Shaping an antibody against a DUF3630 family protein

The target is a bacterial protein of the DUF3630 family. Its site spans several strands bearing hydrophobic and aromatic side chains, along with nearby loops rich in aspartate.

Target sequence: MNIYQVRLDKEAVSLAIRGDIDVDRFDDFAEPLAVALDCRVLERQWGADRHQWLLDFEGCRLWLNFEFYGDVAWLASDREEDLEVLEFLASLLKPLIREEQP

Starting antibody Fv: VH: EVQLVESGGGLVQPGGSLRLSCAASGFTFSEYGYNWVRQAPGKGLEWVGEIRLILLFVTTHYAESVKGRFTISRDDSKNSLYLQMNSLKTEDTAVYYCARDPYRFSGSRLSSVGEAPWGQGTTVTVSS VL: DIVMTQTPLSLSVTPGQPASISCKSSQSLESKGMAIRLNWVLQKPGQSPQRLIYEASKRASGVPDRFSGSGSGTDFTLKISRVEAEDVGVYYCMQDKKPKTFGQGTKLEIK

Computed backbone of the complex, before any changes:
């Protein structure tokens, strides 16, 4: 699992994660990510245009989405109060950020 | 009415630079990704590169033939897409089209749309 | 890069007759649970390209139902049930699962 950038979008209540993500092997990225975030994976879903996993962080439910157009996964919540959780989760990922090779 | 209009094409010498623009109207520019596609005289379509905006990340990808020489950018405040072309070669001679993706990103959601407009094209000629 | 190979490269059809164009990809365009990223694009004489089919089988807005796309894995087909004069042009398949690539094109002409 390689992560190159992490950004919190407060208006979207979403934590965006850019990394090496293979759409055909999404679990090779998402399973280690869930471990690094100290989340349980409750559901693994997919639709016509993305992967969607339901994660649980200490009772806080977050959707992990991946769409392959932008090489970006994102954790989303419908609740603004979950911004504090997303800020904390971002802090857990920051030590894992690597330099991207050209 | 949904429109994309390219401009900035012209005659340039090998090794020179040129910047193409693509002006968008009739839709929310920031919700979409965009492509540059070119067509050399009498030839088929060739993808040049793409630009996406997802949750504050701007990502770009390029065809191998233009990597390191071309740069795609977007200015969402001007509803405009750009192609900066450097170190131009005669094989870069083509009509250049901008095209919008058939996918909309809004409210942290990606959805399919059936409309994927193309511009009319702008001609770039690279010769001495 | 995923190479897209079209057959035939040229097609001459009597009006009212069916037409079929094949497209093969060098790698599978399937992803588990996701749409197949295969598109068909038409460029009519003197015009900009226009998208006909996306996600292998979905018609774009305004495209007549005589156009249909099918296929899976590495093998895809565009069918025109009854060719009309306005269908003249060059047809391209294009994948957008990886950095986009086009087929060589198939020129459709009316006999």
């Amino acid at each position: 699992m390689n992560i190159y950038q992490v950004r919190l979008d407060k208006e979207a209540v979403s934590l965006a994660i850019r990394g090496d993500i293979d759409v055909d092997r999404f679990d090779d990225f998402a399973e280690p990510l869930a471990v690094a975030l100290d989340c349980r994976v409750l559901e693994r879903q997919w639709g016509a245009d993305r992967h969607q996993w339901l994660l649980d962080f200490e009772g806080c439910r977050l959707w992990l989405n991946f769409e392959f157009y932008g090489d970006v996964a994102w954790l989303a919540s419908d609740r603004e109060e979950d911004l504090e959780v997303l800020e904390f989760l971002a802090s857990l990922l920051k030590p894992l950020i690597r330099e991207e090779q050209p | 009415e949904v429109q994309l209009v390219e401009s900035g094409g012209g005659l340039v010498q090998p090794g020179g630079s040129l910047r193409l623009s693509c002006a968008a109207s009739g839709f929310t520019f920031s919700e979409y990704g965009y492509n540059w596609v070119r067509q050399a005289p009498g030839k088929g379509l060739e993808w040049v590169g793409e630009i996406r905006l997802i949750l504050l990340f701007v990502t770009t990808h390029y065809a191998e033939s233009v990597k390191g020489r071309f740069t795609i950018s977007r200015d969402d405040s001007k509803n405009s897409l750009y192609l900066q072309m450097n170190s131009l070669k005669t094989e870069d001679t083509a009509v250049y089209y901008c095209a919008r993706d058939p996918y909309r990103f809004s409210g942290s959601r990606l959805s399919s749309v059936g409309e994927a407009p193309w511009g009319q094209g702008t001609t770039v000629t690279v010769s001495s | 890069d995923i190479v897209m190979t079209q057959t035939p490269l040229s097609l001459s059809v009597t009006p009212g007759q069916p037409a079929s164009i094949s497209c093969k990809s060098s790698q599978s365009l399937e992803s588990k649970g996701m749409a197949i990223r295969l598109n068909w694009v038409l460029q009519k004489p003197g015009q900009s390209p226009q998208r006909l089919i996306y996600e292998a089988s979905k018609r774009a807005s305004g495209v007549p139902d005589r156009f249909s796309g099918s296929g899976s894995g590495t093998d895809f087909t565009l069918k025109i049930s009854r060719v009309e004069a306005e269908d003249v042009g060059v047809y391209y398949c294009m994948q957008d699962k990886k950095p986009k690539t086009f087929g060589q094109g198939t020129k459709l002409e009316i006999k």

HC and LC mark the antibody's heavy and light chain residues, and unmarked residues are the target's. Numbering is sequential along each chain. All structures are computed, and each change in binding is a model's estimate of the interface rather than a measurement.

Problem 1. HC Ser108 hydrogen bonds to Ser14 and, through its backbone, to Trp74, while LC Asp96 grazes Tyr69. What do HC Ser108Gly and LC Asp96Leu do?

Solution. The prediction is about level, so the start remains the running best. The glycine keeps only the Trp74 bond, and the leucine rests against Tyr69. Loss and gain may cancel.

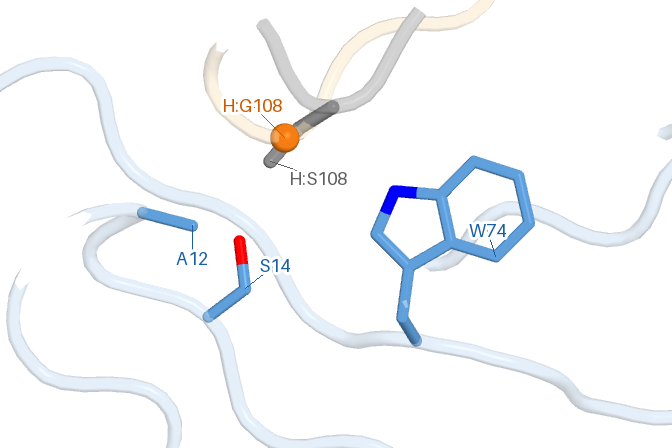
HC Ser108Gly, old side chain gray and new orange, with the target's Ala12, Ser14 and Trp74 in blue. The close-ups each come from a single predicted structure, whose polar contacts are dashed; the text goes by what most predictions agree on, which may be fewer bonds.

Problem 2. HC Leu110 lies against Glu67 and makes a backbone hydrogen bond to Arg50. How does HC Leu110Ser fare?

Solution. It comes out far ahead in the prediction and becomes the running best. The serine hydrogen bonds to Asp49, while the backbones of HC Gly107 and HC Arg109 take over bonds to Trp74 and Arg50. A small polar side chain probably suits this acidic patch better than a hydrocarbon.

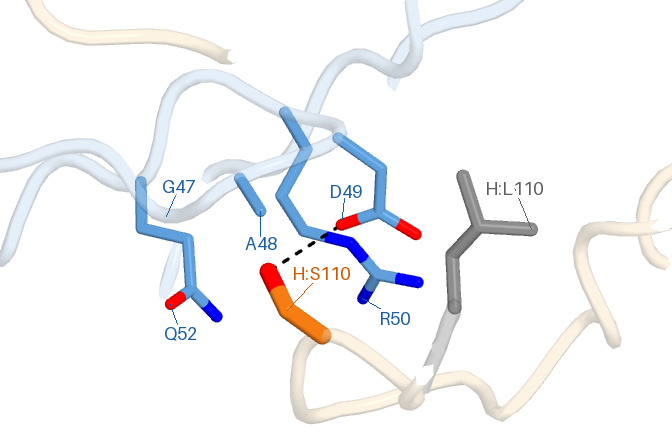
HC Leu110Ser near Asp49 and Arg50, with the old binder laid onto the new pose.

Problem 3. HC Arg52 now forms a salt bridge with Glu67, and HC Gly107 bonds to Trp74. What follows from HC Arg52His with HC Gly107Ile?

Solution. The pair is predicted to stabilize the complex and is carried forward. The histidine meets Tyr69, as do HC Asp101 and HC Tyr103. The isoleucine keeps the Trp74 bond, touches Ala12 and adds a backbone bond to Arg50. Enclosing Tyr69 or anchoring the loop could explain the gain.

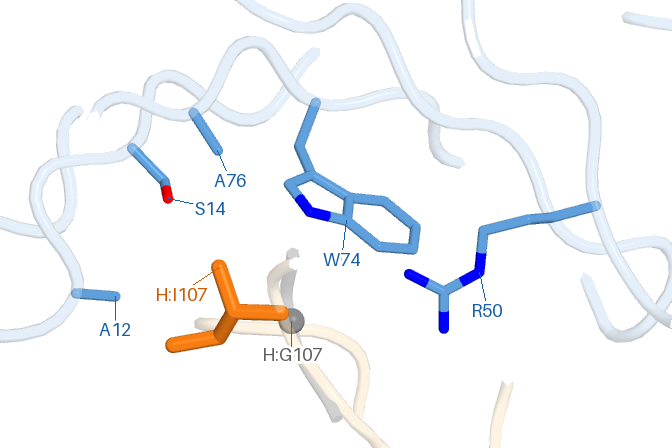
HC Gly107Ile beside Ala12, Arg50 and Trp74.

Problem 4. HC Leu55 nestles among Ser14, Ala16 and Trp74, and LC Asp96 scarcely reaches Phe68. What happens with HC Leu55Tyr and LC Asp96Ile?

Solution. This trial falls far behind in the prediction and is discarded. The tyrosine keeps those neighbours and adds hydrogen bonds to Asp9 and Ser14, while the isoleucine stays peripheral. However, HC Ile54, HC Leu56 and HC Phe57 all lose some packing, suggesting that the ring displaces its own loop.

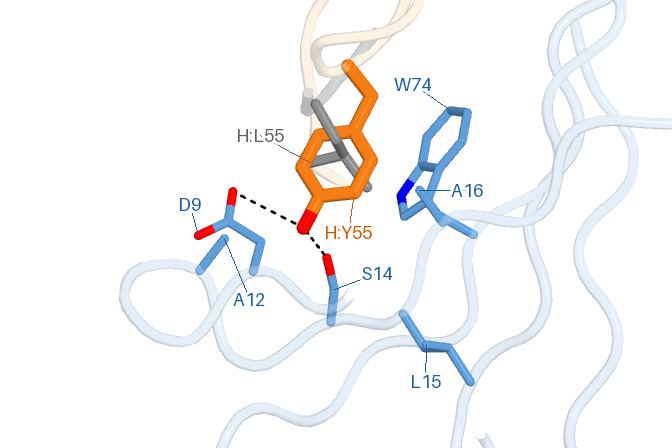
HC Leu55Tyr among Asp9, Ser14, Ala16 and Trp74.

Problem 5. HC Phe105 sits against Glu67 and Trp74, and LC Gly33 brushes Trp46. Where do HC Phe105Trp and LC Gly33Leu leave the design?

Solution. They put it behind in the prediction, and neither is kept. The tryptophan adds a hydrogen bond to Glu67, and the leucine reaches Val23, His51 and their neighbours. Losses elsewhere, including the bond from HC Asp101 to Tyr69, may outweigh these additions.

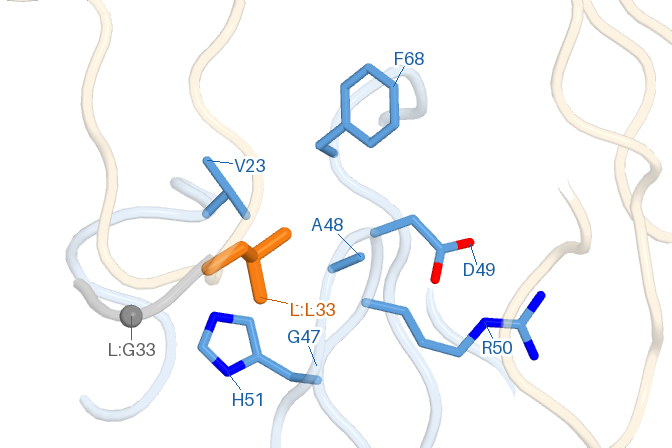
LC Gly33Leu near Val23, His51 and Phe68, with the old binder overlaid on the new pose.

Problem 6. HC Leu56 contacts Arg7 and Asp9. HC Ile107 touches Ala12 and bonds to Arg50 and Trp74. What about HC Leu56Tyr with HC Ile107Tyr?

Solution. Together they are predicted to destabilize the complex, so the running best stands. Both rings retain the earlier packing, but HC Tyr107 lacks the backbone bond to Arg50. The extra bulk may fit poorly at either position.

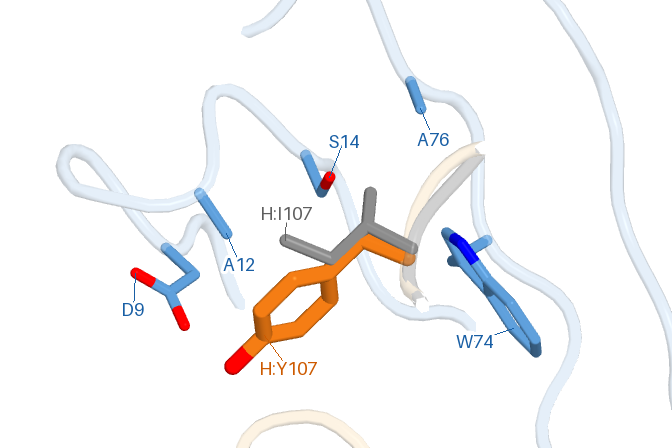
HC Ile107Tyr beside Ala12, Ser14 and Trp74.

Problem 7. HC Ser110 hydrogen bonds to Asp49 and the Ala48 backbone, while HC Phe105 leans on Glu67 and Trp74. How do HC Phe105Tyr and HC Ser110Leu compare?

Solution. They come out far behind in the prediction and are dropped. The tyrosine keeps the same partners. The leucine trades both hydrogen bonds for packing against Gly47, Arg50 and Gln52. Trial 2 makes it the likelier cause, though the tyrosine may contribute.

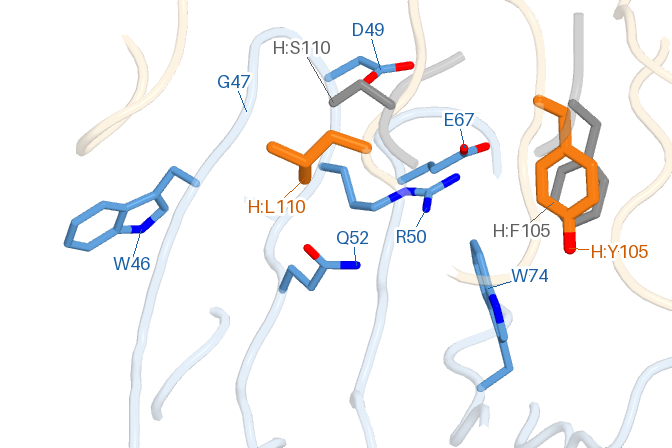
HC Ser110Leu and HC Phe105Tyr with Gly47, Arg50, Gln52, Glu67 and Trp74.

Problem 8. LC Gly33 has only a glancing contact with Trp46. What does adding a methyl group through LC Gly33Ala do?

Solution. It is predicted to destabilize the complex greatly, so glycine stays. The alanine reaches Val23 and His51, but LC Met34 loses Trp46 and Ala48, and HC Ser110 loses its Ala48 bond. Glycine may permit a loop shape that other residues disfavor, which also fits trial 5.

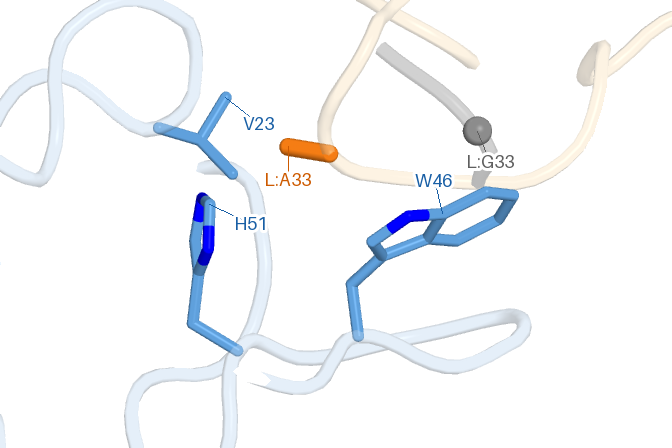
LC Gly33Ala near Val23, Trp46 and His51, with the old binder laid onto the new pose.

Problem 9. HC Tyr103 rests on Tyr69, and HC Phe105 on Glu67 and Trp74. What comes of HC Tyr103Arg with HC Phe105Asn?

Solution. The variant lands far behind in the prediction and is set aside. The arginine keeps Tyr69 and gains a salt bridge with Asp49, but the asparagine leaves Trp74 and hardly engages anything. Lost aromatic packing is a plausible cause, though neither mutation is tested alone.

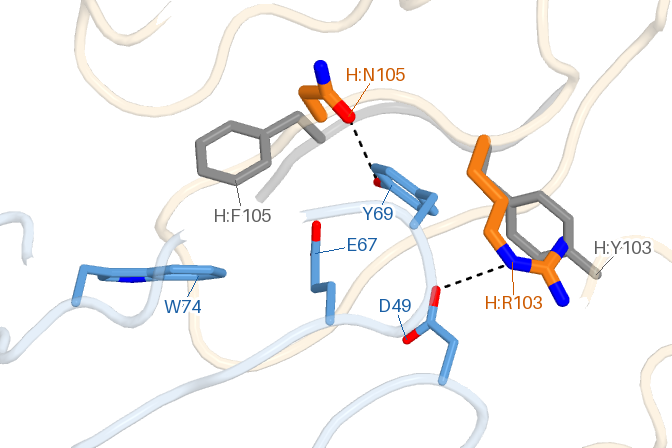
HC Tyr103Arg and HC Phe105Asn with Asp49, Glu67, Tyr69 and Trp74.

Problem 10. HC Ser111 hydrogen bonds to Asp49 and Glu67. How does the complex respond to HC Ser111Trp?

Solution. The mutation is predicted to destabilize it, and serine is retained. The tryptophan lies across Gly47, Ala48 and Asp49 without making those bonds. A large ring seems a poor substitute for a hydroxyl between carboxylates.

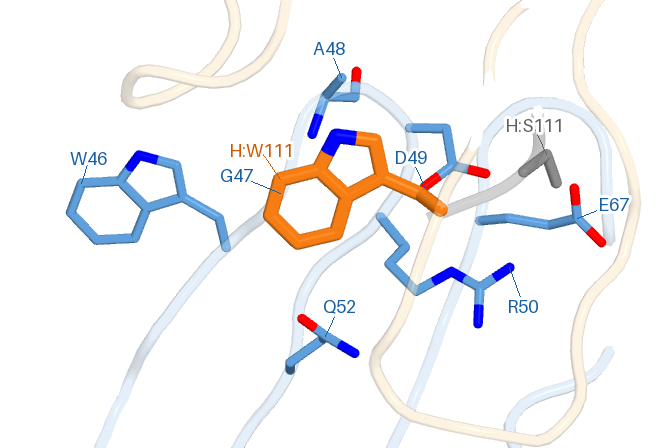
HC Ser111Trp beside Gly47, Ala48, Asp49 and Glu67.

Problem 11. HC Phe57 covers Gln5, Val6, Arg7, Ala16, Arg18 and Val72, while LC Gly33 skims Trp46. What results from HC Phe57Arg and LC Gly33Tyr?

Solution. The pair comes out far behind in the prediction and is not kept. The modelled placement is too uncertain to read new contacts from. Putting a charge in place of a well-packed ring could be costly, as could losing the glycine.

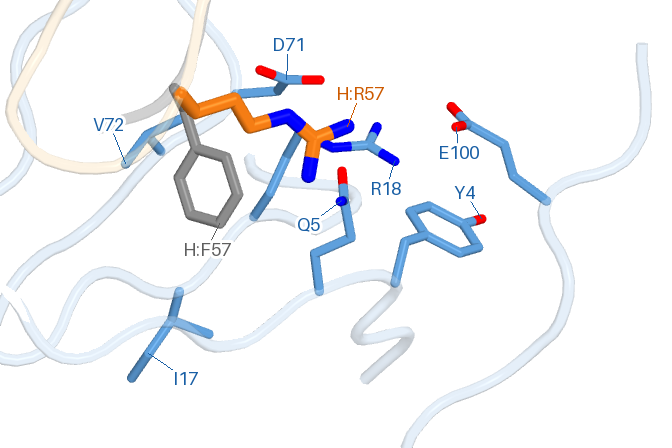
HC Phe57Arg near Gln5, Arg18 and Val72, with the variant laid onto the earlier design's pose.

Problem 12. HC Leu56 lies against Arg7 and Asp9, and HC Ser110 bonds to Ala48 and Asp49. What is the effect of HC Leu56Gly with HC Ser110Asn?

Solution. They are predicted to stabilize the complex, giving a new running best. The glycine hardly meets Arg7, but HC Leu55 gains a backbone bond to it and contact with Asp9. The asparagine keeps the Ala48 bond and packs along Gly47 to Asp49. Either loop may be settling more closely.

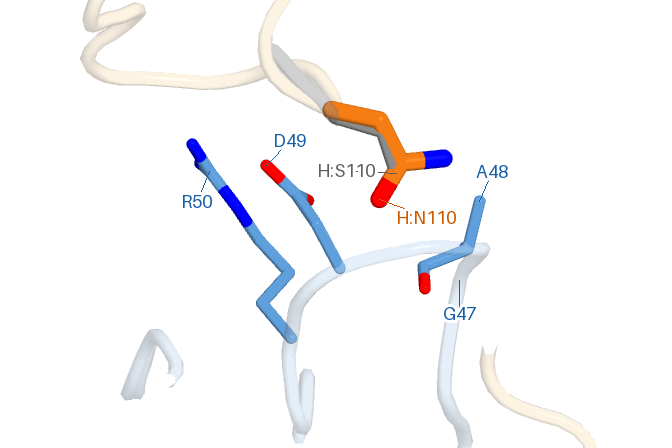
HC Ser110Asn alongside Gly47, Ala48, Asp49 and Arg50.

Problem 13. LC Arg37 rests against Phe68. How does LC Arg37Val fare?

Solution. It comes out behind in the prediction, so arginine remains. Valine still touches Phe68, but LC Ser31 loses that ring and HC Asn110 loses Ala48. The longer side chain may help support the surrounding contacts.

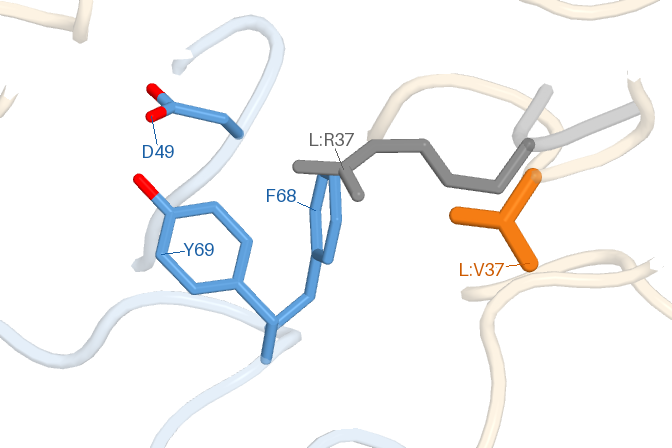
LC Arg37Val near Asp49, Phe68 and Tyr69.

Problem 14. HC Val58 has no consistent target contact, while HC Asn110 lines Gly47 to Asp49 and bonds to Ala48. What do HC Val58Ile and HC Asn110Ser change?

Solution. The prediction is essentially unchanged, and the running best holds. The isoleucine finds no lasting partner, and the serine preserves the Ala48 backbone bond. Serine and asparagine thus look interchangeable, hinting, without proof, that HC Leu56Gly drives the gain in trial 12.

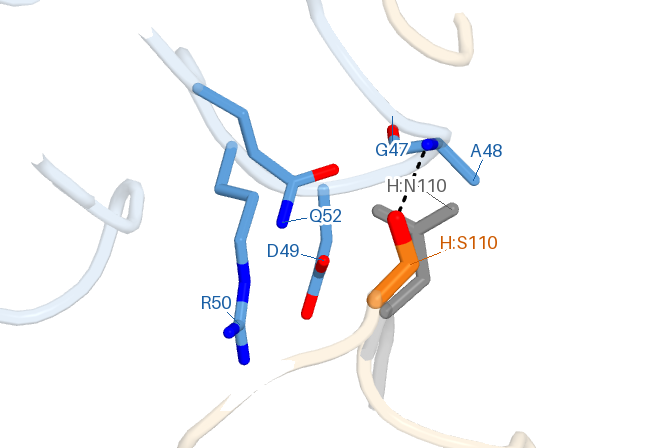
HC Asn110Ser beside Gly47, Ala48 and Asp49.

Problem 15. LC Ala35 bonds backbone to backbone with Ala48, and LC Arg37 contacts Phe68. What happens with LC Ala35Ile and LC Arg37Asp?

Solution. They are predicted to destabilize the complex greatly and are discarded. The isoleucine touches Ala48 without the hydrogen bond, and the aspartate has no regular partner. Branched bulk may disrupt the backbone pairing, and a negative charge may be unwelcome near the target's acidic loops.

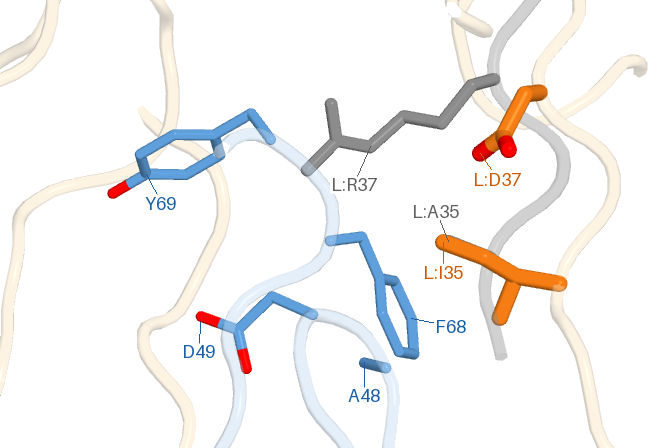
LC Ala35Ile and LC Arg37Asp with Ala48, Asp49, Phe68 and Tyr69.

The overall best is the design from trial 12, far ahead of the start in the prediction. It carries HC Arg52His, HC Leu56Gly, HC Gly107Ile and HC Leu110Asn, with the light chain unchanged.

Final sequence: VH: EVQLVESGGGLVQPGGSLRLSCAASGFTFSEYGYNWVRQAPGKGLEWVGEIHLILGFVTTHYAESVKGRFTISRDDSKNSLYLQMNSLKTEDTAVYYCARDPYRFSISRNSSVGEAPWGQGTTVTVSS VL: DIVMTQTPLSLSVTPGQPASISCKSSQSLESKGMAIRLNWVLQKPGQSPQRLIYEASKRASGVPDRFSGSGSGTDFTLKISRVEAEDVGVYYCMQDKKPKTFGQGTKLEIK

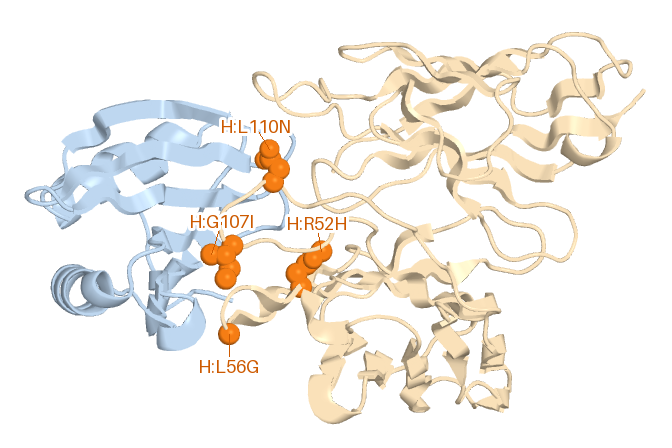
The whole final complex, target pale blue and binder pale orange, with side chains that differ from the start as orange spheres.

What does this target want from a binder? Over its strands, the predictions favor hydrophobic side chains: HC Leu55 and HC Phe105 against Trp74, HC Phe57 over Ala16 and Val72, and HC Ile107 by Ala12. They also favor HC His52 beside Tyr69 and a compact HC Gly56. All these preferences rest on paired mutations.

The clearest evidence lies around Ala48, Asp49 and Glu67, where the predictions favor small hydrogen-bonding side chains: serine or asparagine at HC 110, and serine at HC 111. They also favor keeping LC Gly33, LC Arg37 and, less certainly, LC Ala35.

They disfavor large hydrophobic residues at HC 110 and HC 111, even a methyl group at LC 33, and generally any bulk that gains contacts of its own at the expense of its neighbours' packing and backbone hydrogen bonds.